The target is a YgjP-like metallopeptidase domain-containing protein from the Parcubacteria group: MEQSARALEKIMGGYTLRVSARARTMRLAVYPDARVVVTTPRLFGQGAIERFVAKHSSWIQRHVEKAHTRTALRVPRGSIPRLKQRALALASARCEHFSRIYGLSYNKITIRAQKTRWGSCSRNGDLSFNYKIAALSQPLAEYIIVHELCHLREMNHSQRFWDLVARTIPAYQKARTELRSVAIFFD

The starting binder is a 121-residue nanobody: EVQLVESGGGVVQPGRSLRLSCAASGFTISSYDNHWVRQAPGKGLEWIGNIDPAGNTDYNPSLKSLVTISRDDSTNTLYLQMNSLRAEDTAIYYCARVTINDRRYVLDMYWGKGTLVTVSS

Modelled complex:
């Protein structure tokens, strides 16, 4: 049985207090789901943490408001290898399906861990996808897959490109908007 | 490597004054919000005050008349001046740096090992 970090959690007014002997610093964090958490290696006197939180209340409020404009997807850290495996299976199956509909051929599929991109397509027909597609809803993941497949025919984001995407994803504008608001975080 | 090293503690008689120092390395002290905190025996950490990059100070209201925080940018050193010391001021005193990372949505307070001040007859 793994002995986790010794943490005590206490719900306070406007934040959660965690005491963890493993922490070297006191950290105030605003998570993508708008939770405000203070983690500290030591117990503070009651007023010290509240004073610290109050001192930074504008910063906290601003970031809580930013968090409310996003869709937060929670991913346990231990699940990344499984997500990579699922992403390859998903991308392989959906690329085979959609490539037949479009009459397109691709060279290979690679799963990557890029921070800023969901996918890419090279001129050689190499498709790559972020493993995080396995954490998305299937409609969003399929949009990403179709987007990269359509680059096999139209490398630019011209009207011809979007007409091609729309043949199987007519609601692609909604998918684009939804993807901009997705924040994936690991806990 | 970021380091904060407190010094100037020791045994002092009630009513006396004492100046603590905090030598910073690995960063420029005037670029951050820096704090003094303390921990008396058997109690939790108590905030004393801070100095921001612009040089503005703020203090715990209960200590405001007794303490002054200053900074020497040429030596990269933070100071705590304490006056009219009392037995209840016996504590380990720590200096700290607050780092704001807007992209990660975190604030971190990092502190040193501390220096012990004992106010005793």
């Amino acid at each position: 049985m793994e002995q986790s970090a010794r943490a005590l959690e206490k719900i306070m007014g406007g934040y959660t207090l965690r005491v963890s002997a493993r922490a070297r610093t006191m950290r105030l964090a605003v998570y993508p789901d708008a939770r405000v958490v203070v983690t500290t290696p030591r117990l503070f006197g009651q007023g010290a943490i509240e004073r610290f939180v109050a001192k930074h209340s504008s910063w906290i409020q601003r970031h809580v408001e930013k968090a409310h404009t996003r869709t937060a997807l929670r991913v346990p850290r231990g699940s990344i290898p499984r997500l990579k495996q699922r992403a390859l299976a998903l991308a392989s199956a959906r690329c085979e399906h959609f490539s037949r509909i479009y009459g397109l051929s691709y060279n290979k599929i690679t799963i990557r861990a890029q921070k800023t991109r969901w996918g890419s397509c090279s001129r050689n027909g190499d498709l790559s996808f972020n493993y995080k597609i396995a954490a998305l809803s299937q409609p969003l993941a399929e949009y990403i897959i179709v987007h990269e497949l359509c680059h096999l025919r139209e490398m630019n984001h011209s009207q011809r490109f979007w007409d091609l995407v729309a043949r199987t994803i007519p609601a692609y504008q909604k998918a684009r908007t939804e993807l901009r608001s997705v924040a994936i975080f690991f806990d | 490597e970021v380091q904060l090293v407190e010094s100037g503690g020791g045994v002092v008689q009630p009513g006396r004054s004492l100046r603590l120092s905090c030598a910073a390395s690995g960063f420029t002290i005037s670029s951050y919000d820096n704090h003094w905190v303390r921990q008396a025996p058997g109690k939790g950490l108590e905030w004393i005050g801070n100095i921001d990059p612009a040089g503005n100070t703020d203090y715990n209201p209960s200590l405001k008349s007794l303490v002054t925080i200053s900074r020497d940018d040429s030596t990269n050193t933070l100071y705590l001046q304490m006056n009219s010391l009392r037995a209840e001021d016996t504590a380990i005193y720590y200096c700290a740096r607050v780092t704001i990372n807007d992209r990660r949505y975190v604030l971190d307070m990092y502190w040193g090992k501390g220096t012990l001040v004992t106010v005793s007859s």

The site on the target combines a strand from Thr25 to Val30, a helical face including Phe52, Lys55, His56, Trp59 and His63, and loop residues such as Arg24 and Phe44. Numbering is sequential along each chain and follows no antibody scheme. All structures and binding outcomes here are computed predictions, not laboratory measurements.

## Variant 1: position 110

What happens on changing the binder's tyrosine 110 to glutamine, in its CDR3 loop?

Result: The variant ranks higher and becomes the running best. Tyrosine hydrogen-bonds to target Arg24 and rests against Thr25, while glutamine keeps only the Thr25 contact. The contacts do not explain the gain.

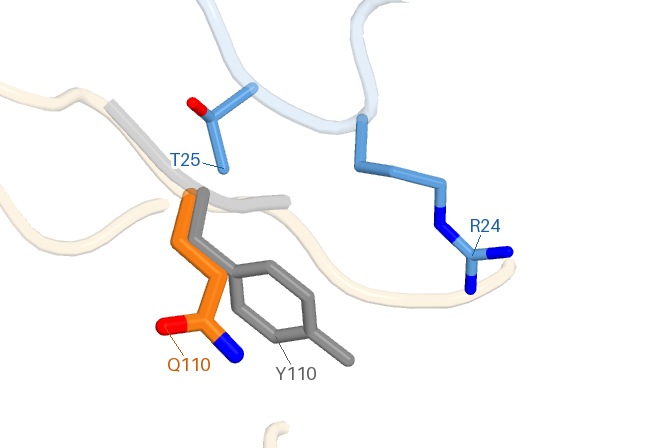
Tyrosine 110 (gray, old) to glutamine (orange, new), with target Arg24 and Thr25 in blue. Only one of the repeated predictions is pictured each time, with dashes for its possible hydrogen bonds; the discussion ignores those that don't recur across predictions.

## Variant 2: position 50

How does asparagine 50 to tyrosine fare in CDR2?

Result: It ranks about level and is not kept. A hydrogen bond to target Lys55 gives way to packing against that lysine, apparently an even trade.

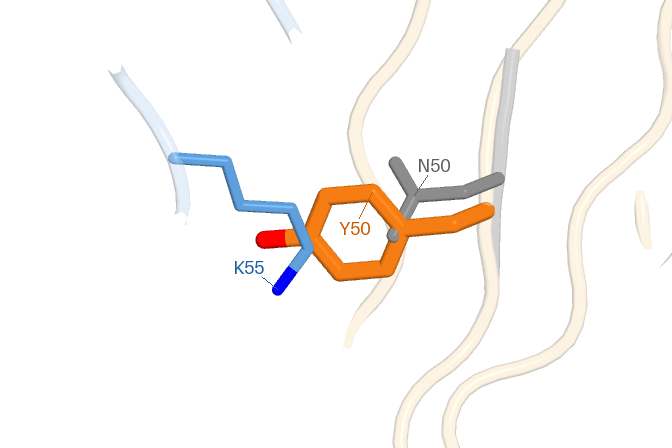
Asparagine 50 to tyrosine, beside target Lys55.

## Variant 3: position 102

What about aspartate 102 to leucine, in CDR3?

Result: This is a large predicted loss, so aspartate stays. It hydrogen-bonds to target Trp59, which leucine's side chain cannot do. That may be the cause, though the variant cannot be placed reliably on the target.

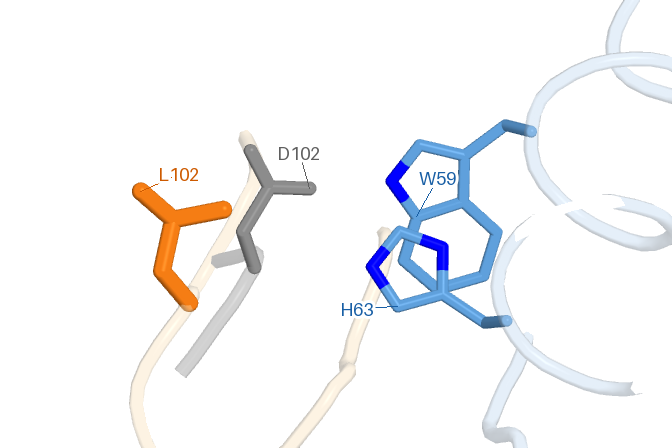
Aspartate 102 to leucine, with target Trp59 and His63.

## Variant 4: positions 33 and 106

What comes of pairing aspartate 33 to glutamine, in CDR1, with valine 106 to isoleucine, in CDR3?

Result: The pair is predicted to be harmless but is not adopted. Glutamine hydrogen-bonds to target His56, which aspartate only grazes. Isoleucine keeps valine's contact with target Arg27 but loses Ala29, while binder Trp111 picks up target Phe44.

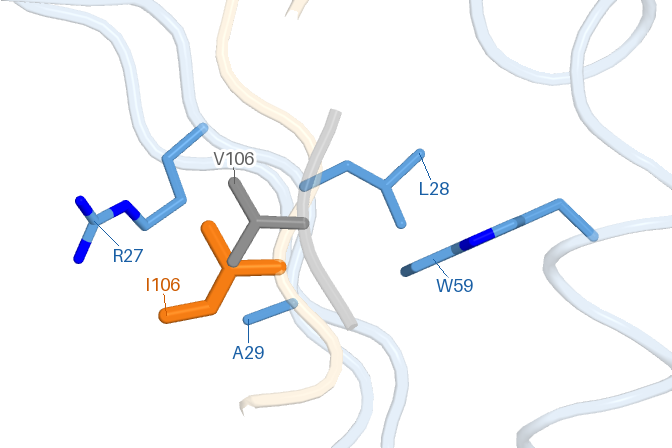
Valine 106 to isoleucine, with target Arg27, Leu28, Ala29 and Trp59.

## Variant 5: position 109

How does CDR3 respond to methionine 109 to glutamine?

Result: The variant is predicted to bind far more weakly and is dropped. Methionine lies against target Met26 and Phe52, and its backbone hydrogen-bonds to that of Met26. The variant has no dependable modelled placement, but a polar amide plausibly suits these greasy neighbours poorly.

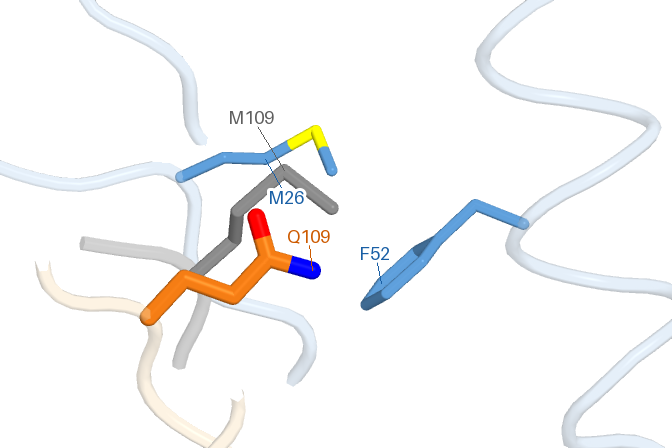
Methionine 109 to glutamine, overlaid on the earlier pose, with target Met26 and Phe52.

## Variant 6: position 107

What does leucine 107 to isoleucine do in the same loop?

Result: It outperforms the running best in silico and is carried forward. The backbone hydrogen bond to target Leu28 persists, as does packing against His56 and Trp59. Side-chain contact shifts from target Leu28 to Phe52, and binder Trp111 gains target Phe44. Branching nearer the backbone may fit this aromatic surface better.

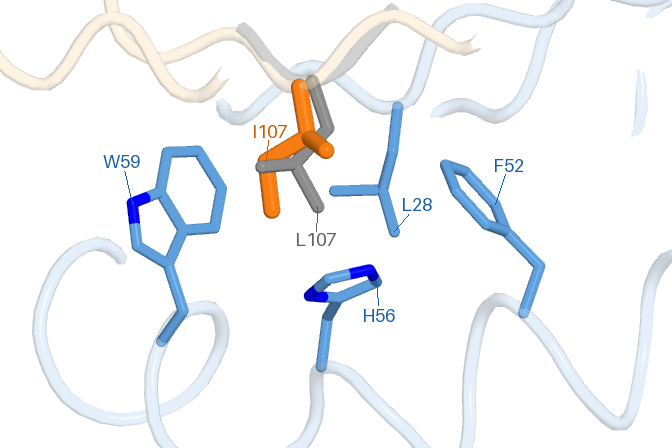
Leucine 107 to isoleucine, among target Leu28, Phe52, His56 and Trp59.

## Variant 7: position 108

What follows from a charge reversal, aspartate 108 to arginine?

Result: The ranking hardly moves, and aspartate stays. Its salt bridge with target Arg27 gives way to neighbouring positive charges, and binder Val106 loses target Ala29. Arginine still packs against target Arg27 and adds packing and a hydrogen bond at Thr25, which may compensate.

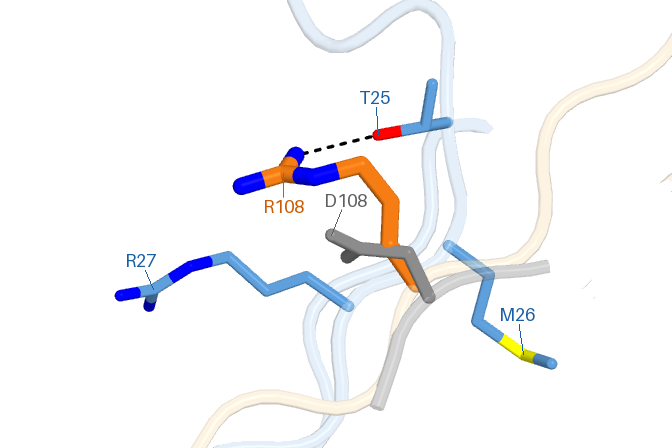
Aspartate 108 to arginine, with target Thr25, Met26 and Arg27.

## Variant 8: position 109

Where does methionine 109 to alanine rank?

Result: Far lower, so methionine remains. Alanine keeps the backbone bond to target Met26 and still touches Phe52, but loses packing with Met26 and Phe44, suggesting that it underfills the space. The salt bridge from binder Asp33 to target Lys55 also disappears, as does the backbone bond from binder Leu45 to target Leu43.

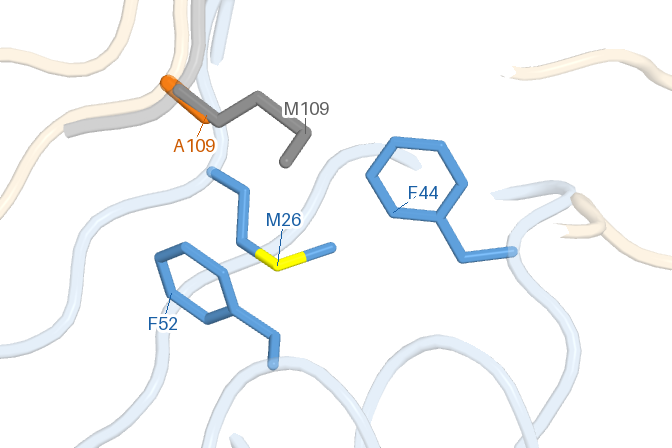
Methionine 109 to alanine, with target Met26, Phe44 and Phe52.

## Variant 9: position 104

What is the effect of arginine 104 to proline, in CDR3?

Result: It is predicted to be harmful and is set aside. Arginine sits near the like-charged target Arg27, whereas proline makes no lasting contact. Binder Tyr105 gains target Trp59 but loses packing with Val30 and its contacts with Arg70. Proline's rigid backbone may reshape the loop, outweighing any relief from repulsion.

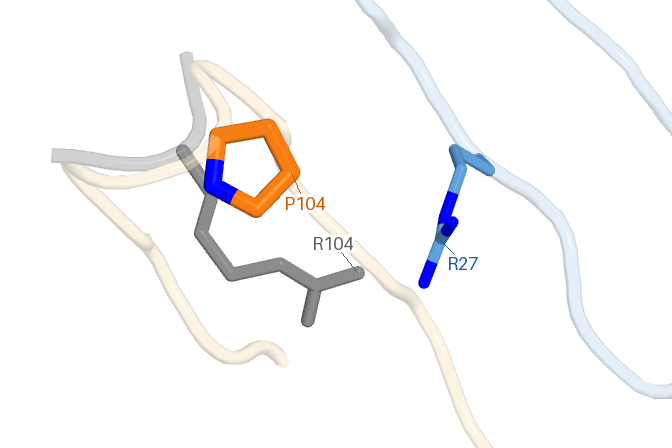
Arginine 104 to proline, near target Arg27.

## Variant 10: positions 35 and 100

How do histidine 35 to glutamine, in CDR1, and isoleucine 100 to tyrosine, in CDR3, fare together?

Result: They underperform badly in silico and are discarded. Glutamine only brushes target Lys55, where histidine packs. Tyrosine keeps target Trp59 and adds His56, but binder Leu45 and Tyr105 lose hydrogen bonds to target Leu43 and Arg70, respectively. Neither substitution can be blamed alone.

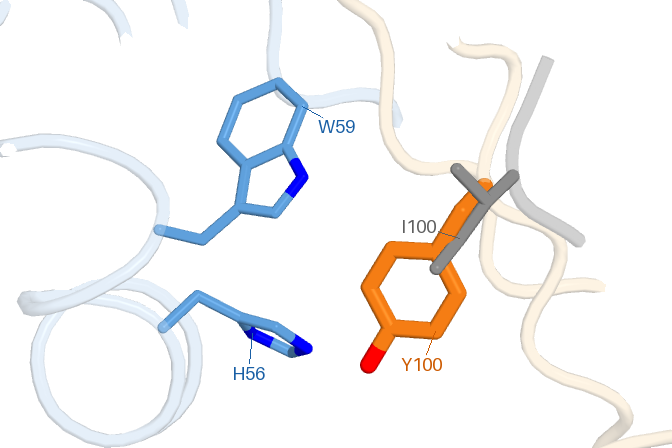
Isoleucine 100 to tyrosine, with the old binder overlaid on the new pose, beside target His56 and Trp59.

## Variant 11: position 107

What happens with isoleucine 107 to tyrosine?

Result: Predicted binding is much weaker, so isoleucine stays. It nestles against target Phe52, His56 and Trp59, where a large ring may not fit. The variant's placement is too uncertain to describe new contacts.

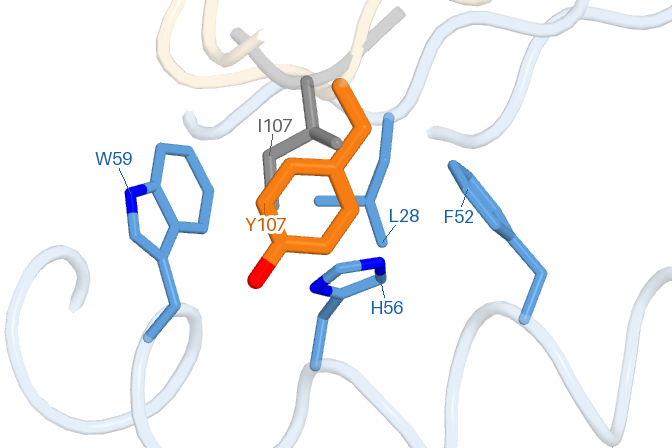
Isoleucine 107 to tyrosine, overlaid on the earlier pose, with target Leu28, Phe52, His56 and Trp59.

## Variant 12: positions 58 and 102

What about aspartate 58 to glutamine, in CDR2, alongside aspartate 102 to serine?

Result: The pair is predicted to be neutral, leaving the running best unchanged. Position 58 loses its salt bridge to target Arg51. Serine gives up a hydrogen bond to target His63 but keeps the one to Trp59, perhaps explaining why it is tolerated where leucine is not.

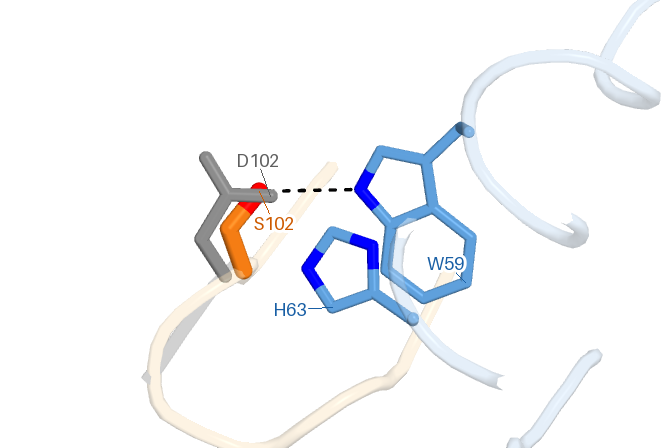
Aspartate 102 to serine, with target Trp59 and His63.

## Variant 13: position 107

How does isoleucine 107 to phenylalanine compare?

Result: It ranks far lower and is dropped. Isoleucine's fit against target Phe52, His56 and Trp59 gives way to an uncertain binding arrangement. Since phenylalanine lacks tyrosine's hydroxyl, ring size or shape is the likelier shared problem.

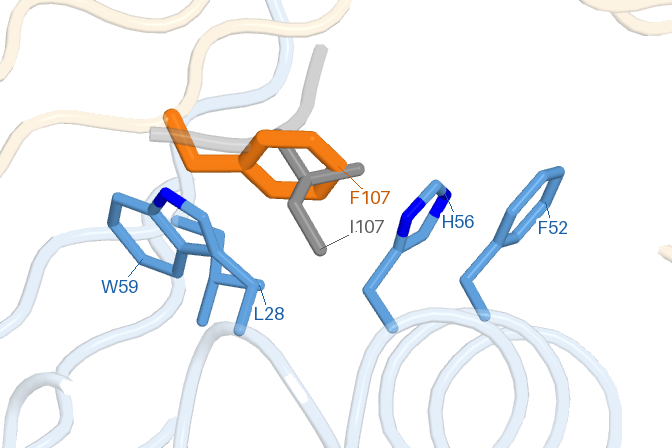
Isoleucine 107 to phenylalanine, with target Leu28, Phe52, His56 and Trp59.

## Variant 14: positions 105 and 110

What do tyrosine 105 to proline and glutamine 110 to tryptophan do together?

Result: They bring a predicted gain, and both are carried forward. Proline lacks a backbone NH and loses tyrosine's backbone bond to target Val30, along with side-chain contacts to Val30 and Arg70. It keeps target His63 and adds Trp59. Tryptophan only skims target Arg24 and Thr25, but the backbone of binder Trp111 gains hydrogen bonds to that arginine. The credit belongs to the pair.

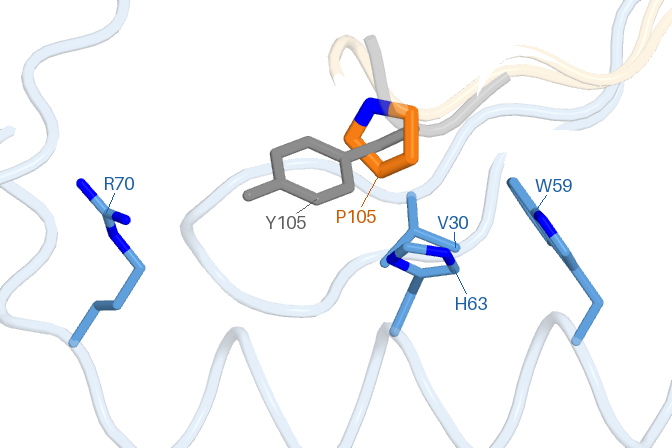
Tyrosine 105 to proline, with target Val30, Trp59, His63 and Arg70.

## Variant 15: position 105

Where does proline 105 to glycine land?

Result: It ranks about the same, and proline stays. Glycine gives up packing against target Trp59 and His63 but restores the backbone bond to Val30, changes that may cancel.

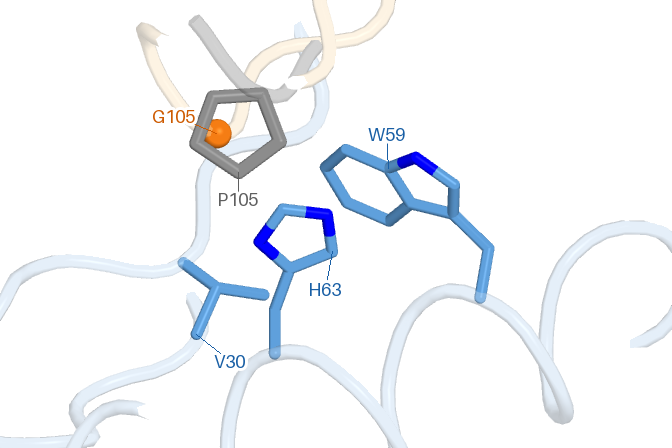
Proline 105 to glycine, with target Val30, Trp59 and His63.

## Variant 16: position 110

What comes of changing tryptophan 110 to tyrosine?

Result: Predicted binding is essentially unchanged, so tryptophan remains. Tyrosine turns a glancing contact with target Arg24 into packing and a hydrogen bond, and binder Leu45 gains target Ala48. These extra contacts bring no evident advantage.

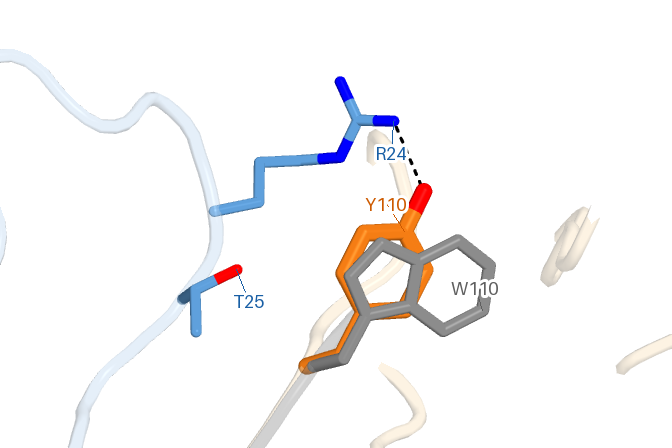
Tryptophan 110 to tyrosine, beside target Arg24 and Thr25.

## Variant 17: position 109

How does methionine 109 to leucine fare?

Result: It is predicted to be harmless, without displacing the running best. Leucine preserves the backbone bond to target Met26 and the packing against Met26 and Phe52. Set beside glutamine and alanine, it suggests that this position needs both bulk and hydrophobicity.

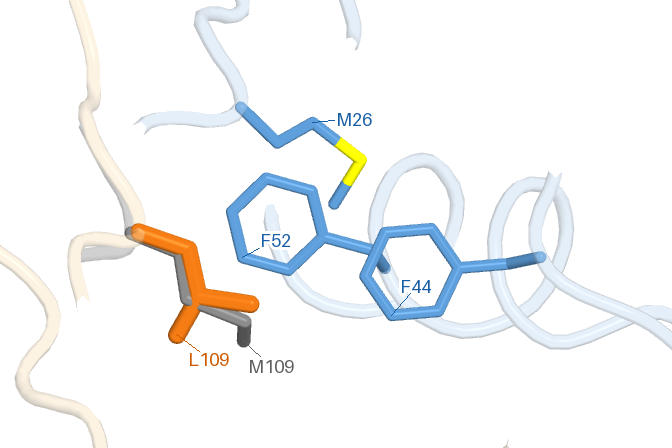
Methionine 109 to leucine, with target Met26, Phe44 and Phe52.

## What the predictions favor

The overall best is variant 14, which ranks far above the start and has a confidently predicted interface. Its net substitutions are tyrosine 105 to proline, leucine 107 to isoleucine and tyrosine 110 to tryptophan.

Its sequence is: EVQLVESGGGVVQPGRSLRLSCAASGFTISSYDNHWVRQAPGKGLEWIGNIDPAGNTDYNPSLKSLVTISRDDSTNTLYLQMNSLRAEDTAIYYCARVTINDRRPVIDMWWGKGTLVTVSS

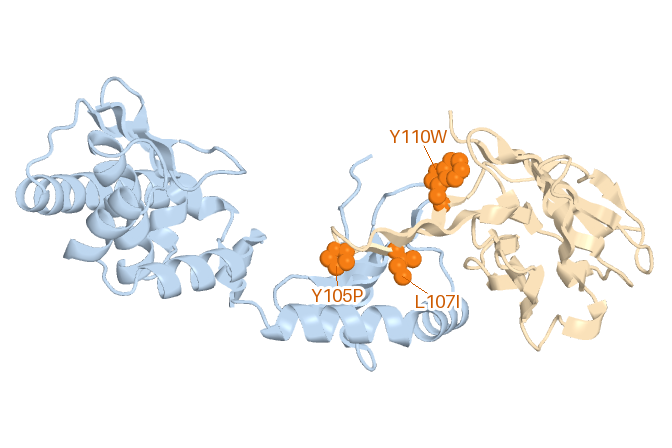
The final complex, with the target pale blue, the binder pale orange and side chains that differ from the start as orange spheres.

The predictions favor a CDR3 that runs along the target strand, with the backbones of binder residues 107 and 109 bonded to target Leu28 and Met26. The binder's framework extends the interface: Leu45 and Trp111 meet target Phe44, while binder Trp47 covers target Ala48 and Arg51.

The clearest side-chain preferences are for medium-sized hydrophobic residues, with isoleucine ahead of leucine at 107 and either methionine or leucine at 109. Position 102 appears to want a small polar group that can hydrogen-bond to target Trp59. There is more freedom elsewhere, with proline or glycine at 105, aspartate or arginine at 108, and tryptophan or tyrosine at 110.

The predictions argue against aromatic rings at 107, alanine or glutamine at 109, leucine at 102, proline at 104, and glutamine at 35 combined with tyrosine at 100.